Substitutions in an antibody against a nucleotidyl transferase domain

The binder covers a largely helical surface where exposed hydrophobic side chains lie among acidic ones, with lysines on neighbouring loops. This surface belongs to a polymerase nucleotidyl transferase domain-containing protein from Spirochaetota, and the binder is an antibody Fv. However plausible, the structures and binding effects described here are computed, not measured.

Target sequence: MESANEIMNTILENKDRIKQYGVRKIGIFGSYARGEQNADSDVDLVAEFEDGAKNFDSYMELCFFLEEILHKKVDVLTPEGIDPLMKPGIEKETMYERL

Starting design: VH: EVQLQQSGPELVQPGASVKISCKTSGYDFDNSVMHWVKQSHGKSLEWIGGIAVSKEMSSYKQSFKDKATLTVDKSSSTAYMELNSLTSEDSAVYYCATNLFAYWGQGTLVTVSA VL: DILLTQSPAILSVSPGERVSFSCRASQSVSKYLHWFQQRINGSPRLLIEYASKLKSGIPSRFSGSGSGTDFTLTINSVESEDIADYYCQQTFKRPTTFGSGTKLEIK

The two are predicted to dock like this:
């Protein structure tokens, strides 16, 4: 199983392409961040977009690219879409990198 | 003027395949995402998948992953969706849509005979 | 997948009345909620994007509001040409999903 660090390293190796989708910051949370993943686990990501950059097409192209480079399904949230009750826990476990 | 012109209605036998075309004009096809949407009679709209034209990368709703195949021909600015192994449950109107669902084709009726 | 529940299934109003359509998401979609009109035998037509942004060419009698999980489309004075089905769509995450629809009838 890939670790959260290995996934983040792959993301950072491709950061110039990811920035082209309008992403300025990305984080890993969920089962990968807790070390509880299995072979079929989705990668839970939080992506912070530059103001005005997110739309469904750019979001979908980002998901396409991330799934391609990671060889896994991804679930991408944005900070504003995180349930307020879950947000402190997600923020505590999330491994972030600024791109 | 943006236009998405779909191929005409299809009446097909169960088990067959069909390939629907969506010919585009009036916008930058190469740097767009084309989406496909199913509407069964009297029912809501269901996203099938989308294809990013420039990179020819596609994503599908899980239930359509083994049913639909999205392709493009950049030289003719045309998108295609092929549906395989048709059953009566595939009888529906199929739409292409682009520019964040702001532009839609006229729809293609697919009828799978019993 | 994010489920969008529209209510009621059918709205029946007289010309000139104010009508509101409800769309509720199973989880927050922020403002990534859009509204479509579909007339009989027609293609979907985008009315409102991002909860409240009226598309160019759409009459000003249409408006949208809400964020998170609860969204409303309003027609402030219904006209006969507004007879159609209305759908909400979320584009917050894949797969994009549509609501079950509300049919508007003019009595």
């Amino acid at each position: 199983m890939e670790s959260a660090n290995e996934i983040m390293n792959t993301i950072l190796e491709n950061k110039d392409r990811i920035k082209q989708y309008g992403v300025r910051k990305i984080g890993i949370f969920g089962s990968y961040a807790r070390g509880e993943q299995n072979a079929d686990s989705d990668v839970d990501l939080v992506a912070e977009f530059e103001d005005g950059a997110k739309n469904f097409d750019s979001y979908m192209e980002l998901c396409f690219f991330l799934e391609e480079i990671l060889h896994k399904k991804v679930d991408v949230l944005t900070p504003e879409g995180i349930d307020p009750l879950m947000k402190p826990g997600i923020e505590k476990e999330t491994m972030y990198e600024r791109l | 003027e943006v236009q998405l012109q779909q191929s005409g209605p299809e009446l097909v036998q169960p088990g067959a395949s069909v390939k629907i075309s969506c010919k585009t004009s009036g916008y930058d096809f190469d740097n767009s995402v084309m989406h496909w949407v199913k509407q069964s009679h009297g029912k809501s709209l269901e996203w099938i998948g989308g294809i990013a034209v420039s990179k020819e990368m596609s994503s599908y709703k899980q239930s359509f992953k083994d049913k639909a195949t999205l392709t493009v021909d950049k030289s003719s600015s045309t998108a295609y969706m092929e549906l395989n192994s048709l059953t009566s449950e595939d009888s529906a109107v199929y739409y292409c849509a682009t520019n964040l669902f702001a532009y839609w084709g006229q729809g293609t009726l697919v009828t799978v005979s019993a | 997948d994010i489920l969008l529940t529209q209510s009621p299934a059918i709205l029946s109003v007289s010309p000139g009345e104010r009508v509101s359509f409800s769309c509720r998401a199973s989880q927050s979609v922020s403002k990534y909620l859009h509204w479509f009109q579909q007339r009989i035998n027609g293609s979907p037509r985008l009315l409102i994007e991002y909860a409240s942004k009226l598309k160019s060419g759409i009459p000003s009698r249409f408006s949208g509001s809400g964020s998170g999980t609860d969204f409303t489309l309003t027609i402030n004075s219904v006209e006969s040409e507004d007879i159609a089905d209305y759908y909400c769509q979320q584009t917050f995450k894949r797969p994009t999903t549509f609501g079950s629809g509300t049919k508007l009838e003019i009595k």

Numbering runs sequentially along each chain and follows no antibody scheme. Each mutant is made from, and compared with, the current lead, the best design so far.

1. Is the mutant with arginine in place of heavy-chain Lys55 and aspartate in place of light-chain Phe92 an upgrade or a downgrade for binding? Result: A predicted upgrade, and it becomes the current lead. The CDR-H2 lysine sits near the like-charged target Arg17, whereas arginine forms salt bridges with target Glu61 and Glu68 and hydrogen-bonds to target Tyr21. In CDR-L3, aspartate trades packing against target Gly81 for a salt bridge and backbone hydrogen bond with target Lys54. Better charge pairing at either site probably helps.

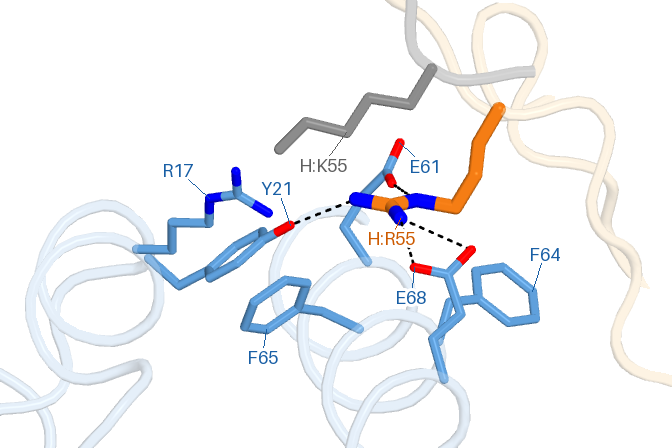
Arginine (orange) in place of heavy-chain Lys55 (gray), with target Arg17, Tyr21, Glu61 and Glu68 (blue). Each close-up shows one of several predicted models, with close polar atoms joined by dashes; the text follows the consensus of the predictions, so the two can differ.

2. Is the interaction likely to be reinforced by lysine in place of light-chain Tyr32 and tyrosine in place of light-chain Thr91? Result: No, it is predicted to be severely undermined. The original CDR-L1 tyrosine lies against target Lys54, and the threonine against target Phe56. The mutant cannot be placed reliably, so repulsion between lysines and crowding by the new ring are only possibilities.

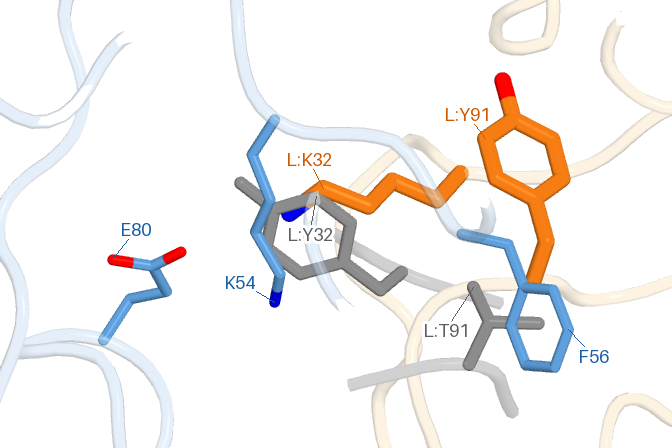
Lysine and tyrosine in place of light-chain Tyr32 and Thr91, with target Lys54, Phe56 and Glu80.

3. How does the mutant with isoleucine in place of heavy-chain Phe101 and aspartate in place of light-chain Thr91 bind? Result: More weakly than the current lead, by prediction. Isoleucine loses the CDR-H3 ring's contact with target Phe56, and heavy-chain Leu100 also slips off that residue, while aspartate keeps the threonine's contact. Thinner packing may contribute, but neither substitution is tested alone.

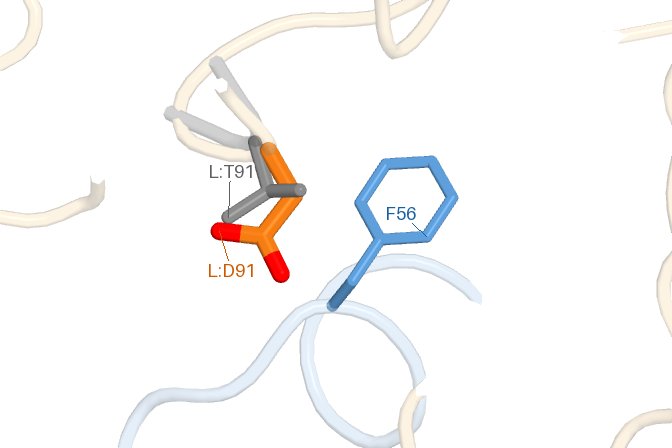
Aspartate in place of light-chain Thr91, with target Phe56.

4. Do arginine in place of heavy-chain Gly50 and aspartate in place of heavy-chain Ala52 compromise recognition? Result: Yes, predicted recognition suffers greatly. In CDR-H2, the glycine grazes target Met60 and the alanine rests on target Phe64. No trustworthy arrangement emerges for the mutant; arginine may lack room, or aspartate may repel target Glu61.

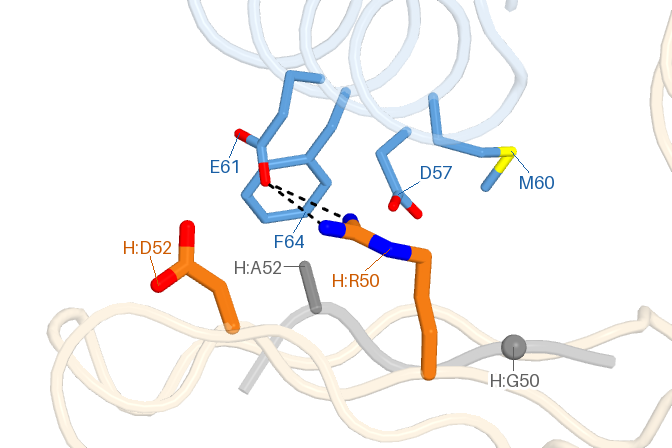
Arginine and aspartate in place of heavy-chain Gly50 and Ala52, with target Met60, Glu61 and Phe64.

5. Claim: with aspartate in place of light-chain Ser28 and lysine in place of light-chain Arg94, binding about equals the current lead's. True or false? Result: True, as modelled, and the lead stays. Aspartate loses the serine's faint contact with target Glu80. Lysine keeps the arginine's packing against target Phe56 but not Tyr59 or Cys63. Retaining a long, positive side chain may cushion the change.

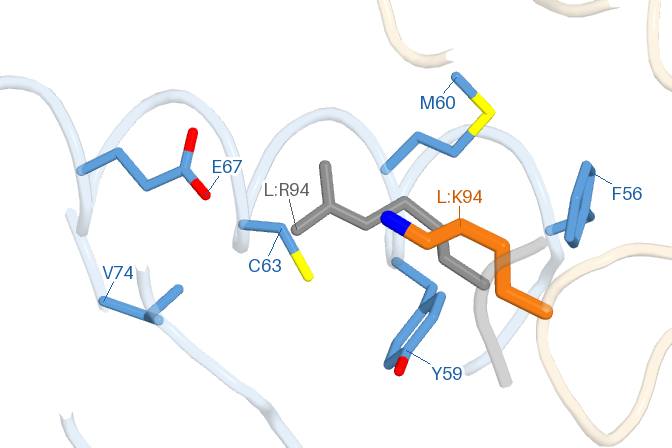
Lysine in place of light-chain Arg94, with target Phe56, Tyr59, Cys63 and Glu67.

6. Do isoleucine in place of heavy-chain Met57 and phenylalanine in place of light-chain Lys93 make an upgrade or a downgrade? Result: A predicted downgrade. Isoleucine meets target Phe64, as methionine does. Phenylalanine lies against target Gly81 but cannot supply the lysine's hydrogen bond to that backbone, and heavy-chain Arg55 loses its bond to target Tyr21. Which change matters is unresolved.

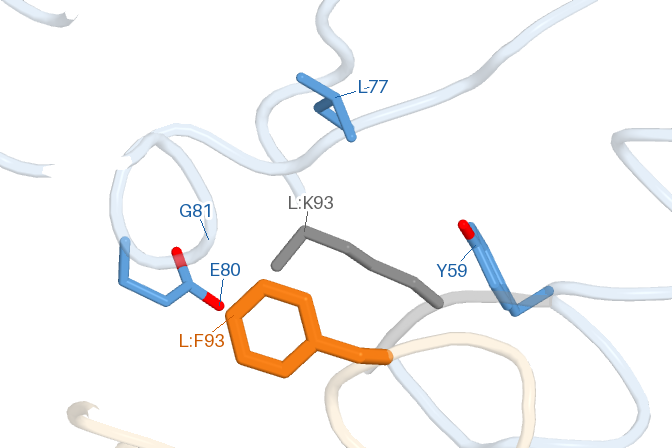
Phenylalanine in place of light-chain Lys93, with target Tyr59, Leu77 and Gly81.

7. Are glycine in place of heavy-chain Leu100 and isoleucine in place of light-chain Thr96 likely to reinforce the interaction? Result: No, they are expected to undermine it. Glycine keeps the backbone hydrogen bond to target Asp57 but gives up the leucine's packing along target Asn55, Phe56 and Asp57. Isoleucine preserves the threonine's contact with target Phe56, while heavy-chain Phe101 loses its own. Removing a side chain altogether may loosen CDR-H3.

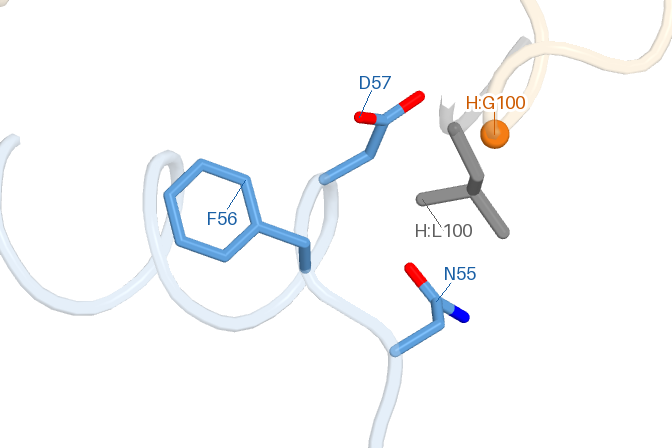
Glycine in place of heavy-chain Leu100, with target Asn55, Phe56 and Asp57.

8. How does the mutant with phenylalanine in place of heavy-chain His35 and tyrosine in place of heavy-chain Ser58 compare with the current lead? Result: It is predicted to bind far more weakly. Phenylalanine, in CDR-H1, touches target Phe56 and Met60 but lacks the histidine's hydrogen bond to target Asp57, possibly leaving a covered charge poorly satisfied. Tyrosine, like serine, only skims target Phe64. Heavy-chain Arg55 also loses its bonds to target Tyr21 and Glu61.

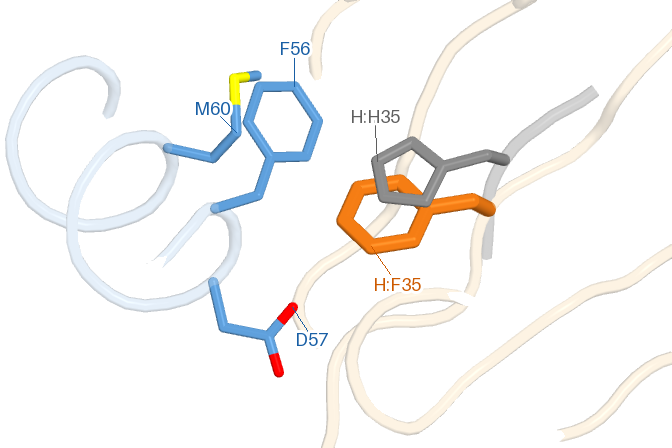
Phenylalanine in place of heavy-chain His35, with target Phe56, Asp57 and Met60.

9. Do proline in place of heavy-chain Leu100 and aspartate in place of light-chain Thr91 compromise recognition? Result: No, predicted recognition improves, and this mutant becomes the current lead. Proline keeps the packing along target Asn55, Phe56 and Asp57, though, having no amide hydrogen, it drops the backbone bond to the last. Aspartate stays against target Phe56. The contacts do not explain the gain; a stiffer loop might. The same aspartate appears in mutant 3, so the accompanying substitution evidently matters.

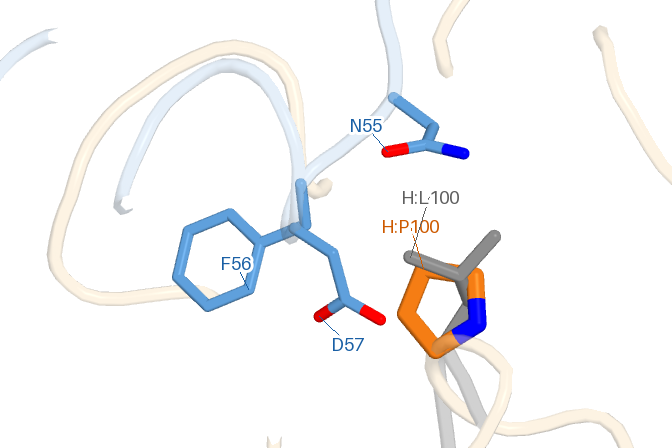
Proline in place of heavy-chain Leu100, with target Asn55, Phe56 and Asp57.

10. Claim: valine in place of heavy-chain Gly50 and serine in place of heavy-chain Asn99 leave binding about equal. True or false? Result: False; computed binding is worse. Valine adds packing against target Met60 and Phe64, but heavy-chain Trp47 leaves target Met60, heavy-chain Pro100 leaves target Asn55, and light-chain Arg94 leaves target Phe56. Serine, like asparagine, hardly reaches target Asp57. The added bulk may displace useful neighbours.

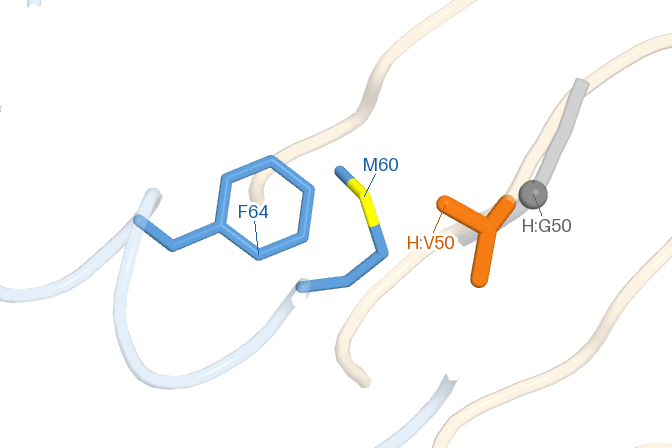
Valine in place of heavy-chain Gly50, with target Met60 and Phe64.

11. Is the mutant with methionine in place of light-chain Arg94 and tyrosine in place of light-chain Thr96 an upgrade or a downgrade? Result: A large predicted downgrade. Both original residues touch target Phe56, and the arginine also meets target Cys63. The mutant's placement is uncertain, leaving lost charge near target Glu67 and an oversized ring as conjectures.

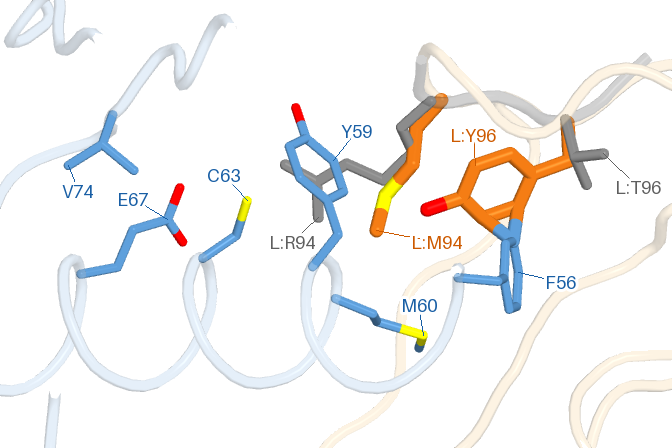
Methionine and tyrosine in place of light-chain Arg94 and Thr96, with target Phe56, Cys63 and Glu67.

12. Is the interaction likely to be reinforced by glutamine in place of light-chain Ser30 and glutamate in place of light-chain Asp91? Result: No, it is predicted to weaken. Glutamine keeps the contact with target Glu80 and adds a hydrogen bond to target Thr78. Glutamate still meets target Phe56, but heavy-chain Pro100 parts from target Asn55. The longer side chains may disturb the fit despite the new bond.

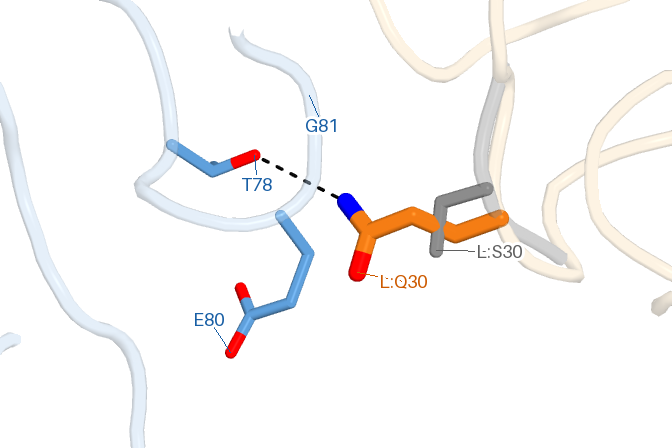
Glutamine in place of light-chain Ser30, with target Thr78, Glu80 and Gly81.

13. How does the mutant with serine in place of heavy-chain Ala52 and alanine in place of heavy-chain Pro100 bind? Result: More tightly, as modelled, and it becomes the current lead. Serine stays against target Phe64 and adds a hydrogen bond to target Glu61. The new alanine keeps only the packing against target Asn55 but restores the backbone bond to target Asp57, which the backbone of heavy-chain Asn99 now bonds to as well. Satisfying these acids plausibly outweighs the lost packing.

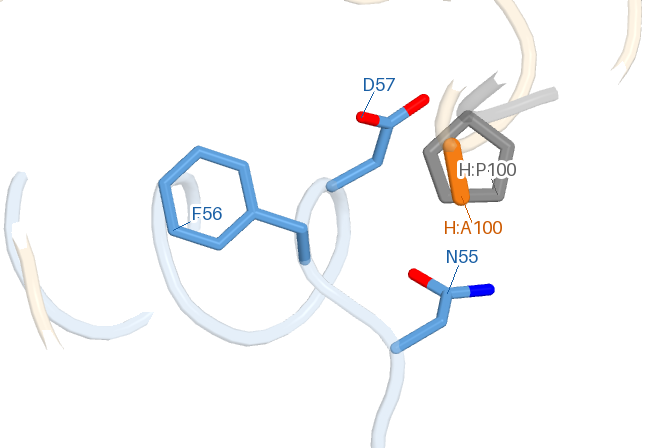
Alanine in place of heavy-chain Pro100, with target Asn55, Phe56 and Asp57.

14. Do leucine in place of light-chain Tyr32 and asparagine in place of light-chain Tyr50 compromise recognition? Result: Yes, predicted recognition declines. Leucine still touches target Lys54, but the shorter asparagine, in CDR-L2, loses the hydrogen bond to that residue's backbone. The reach or flat face of tyrosine may suit this loop better.

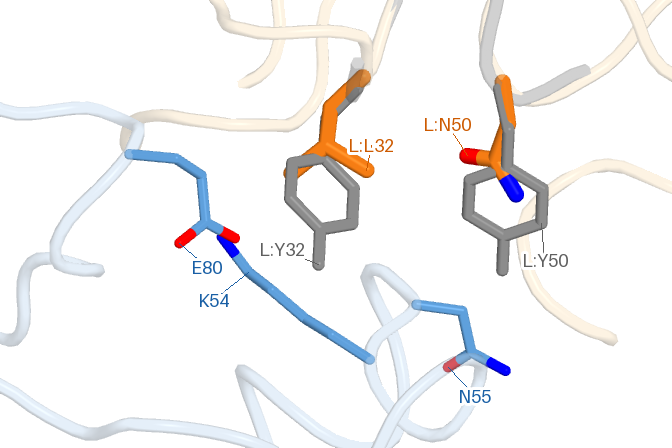
Leucine and asparagine in place of light-chain Tyr32 and Tyr50, with target Lys54, Asn55 and Glu80.

15. Claim: with histidine in place of heavy-chain Ser52 and glutamate in place of light-chain Tyr32, binding matches the current lead's. True or false? Result: False; predicted binding is far worse. Histidine presses against target Glu61 and Phe64 without the serine's hydrogen bond, and heavy-chain Val33 and Arg55 lose their hold on that glutamate, suggesting crowding. The new light-chain glutamate scarcely reaches target Lys54, despite their opposite charges.

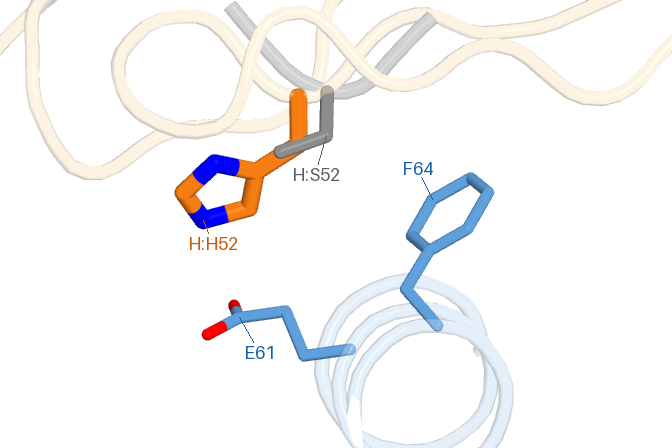
Histidine in place of heavy-chain Ser52, with target Glu61 and Phe64.

16. Do valine in place of heavy-chain Phe101 and glutamine in place of light-chain Lys93 make an upgrade or a downgrade? Result: Neither; the prediction is a sideways move, and the current lead stays. Valine loses contact with target Phe56, and glutamine loses the bond to the backbone of target Gly81. Light-chain Gln27 takes over that bond and light-chain Arg94 reaches target Met60, perhaps offsetting these and other losses.

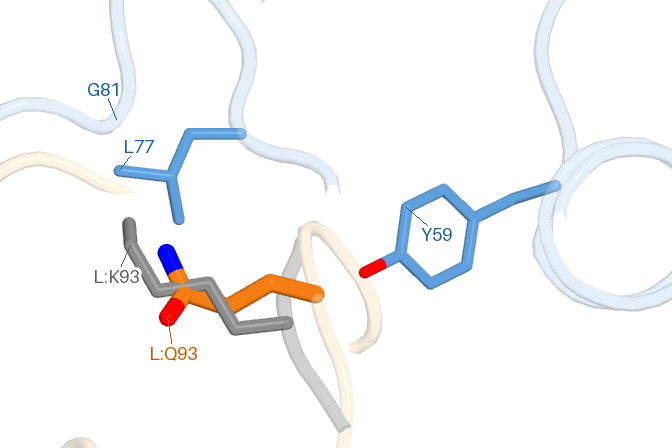
Glutamine in place of light-chain Lys93, with target Tyr59, Leu77 and Gly81.

17. Are arginine in place of light-chain Lys53 and aspartate in place of light-chain Thr96 likely to reinforce the interaction? Result: No, they are expected to undermine it. Neither lysine nor arginine steadily engages the target here. Aspartate, like threonine, sits against target Phe56, where burying a charge may cost more than light-chain Tyr32 gains from renewed contact with target Glu80.

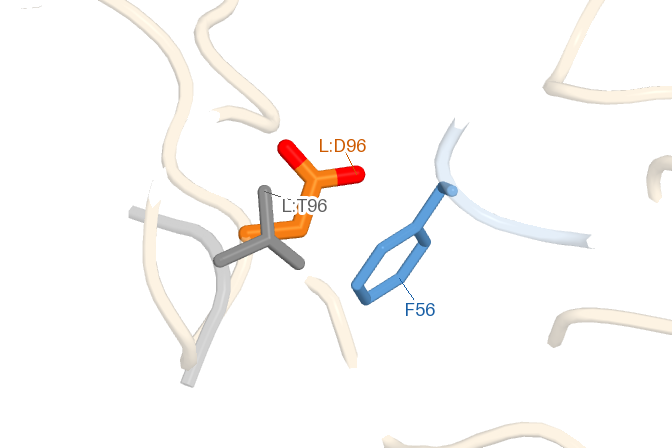
Aspartate in place of light-chain Thr96, with target Phe56.

Mutant 13 is the best overall, predicted to bind far better than the starting design and with a confidently modelled interface. It carries forward heavy-chain Ser52, Arg55 and Ala100 and light-chain Asp91 and Asp92.

Final design: VH: EVQLQQSGPELVQPGASVKISCKTSGYDFDNSVMHWVKQSHGKSLEWIGGISVSREMSSYKQSFKDKATLTVDKSSSTAYMELNSLTSEDSAVYYCATNAFAYWGQGTLVTVSA VL: DILLTQSPAILSVSPGERVSFSCRASQSVSKYLHWFQQRINGSPRLLIEYASKLKSGIPSRFSGSGSGTDFTLTINSVESEDIADYYCQQDDKRPTTFGSGTKLEIK

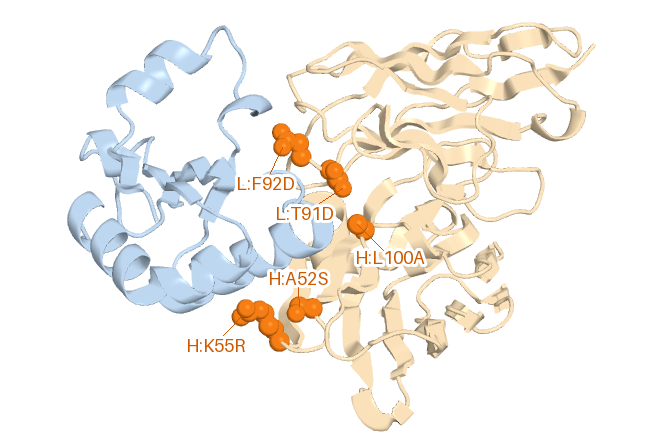
The whole final complex, with the target pale blue, the binder pale orange and side chains that differ from the start as orange spheres.

The predictions favor a binder that covers the target's hydrophobic patch while pairing the charges around it. Heavy-chain His35, Trp47 and Phe101 and light-chain Asp91, Arg94 and Thr96 surround target Phe56, while heavy-chain Val33 covers target Met60 and heavy-chain Met57 covers target Phe64. For the target's acids, the favored heavy-chain partners are a far-reaching arginine at 55, a small hydrogen-bonding side chain at 52, histidine at 35, and a small side chain with a free backbone amide at 100. On the light chain, the predictions favor aspartate at 92 and tyrosines at 32 and 50 around target Lys54, and a long positive side chain at 94.

They disfavor bulk at heavy-chain 50 and 52, glycine at heavy-chain 100, larger side chains at light-chain 91, and replacing light-chain Tyr32 or Thr96. Because the substitutions all come in pairs, each single-position preference remains an inference.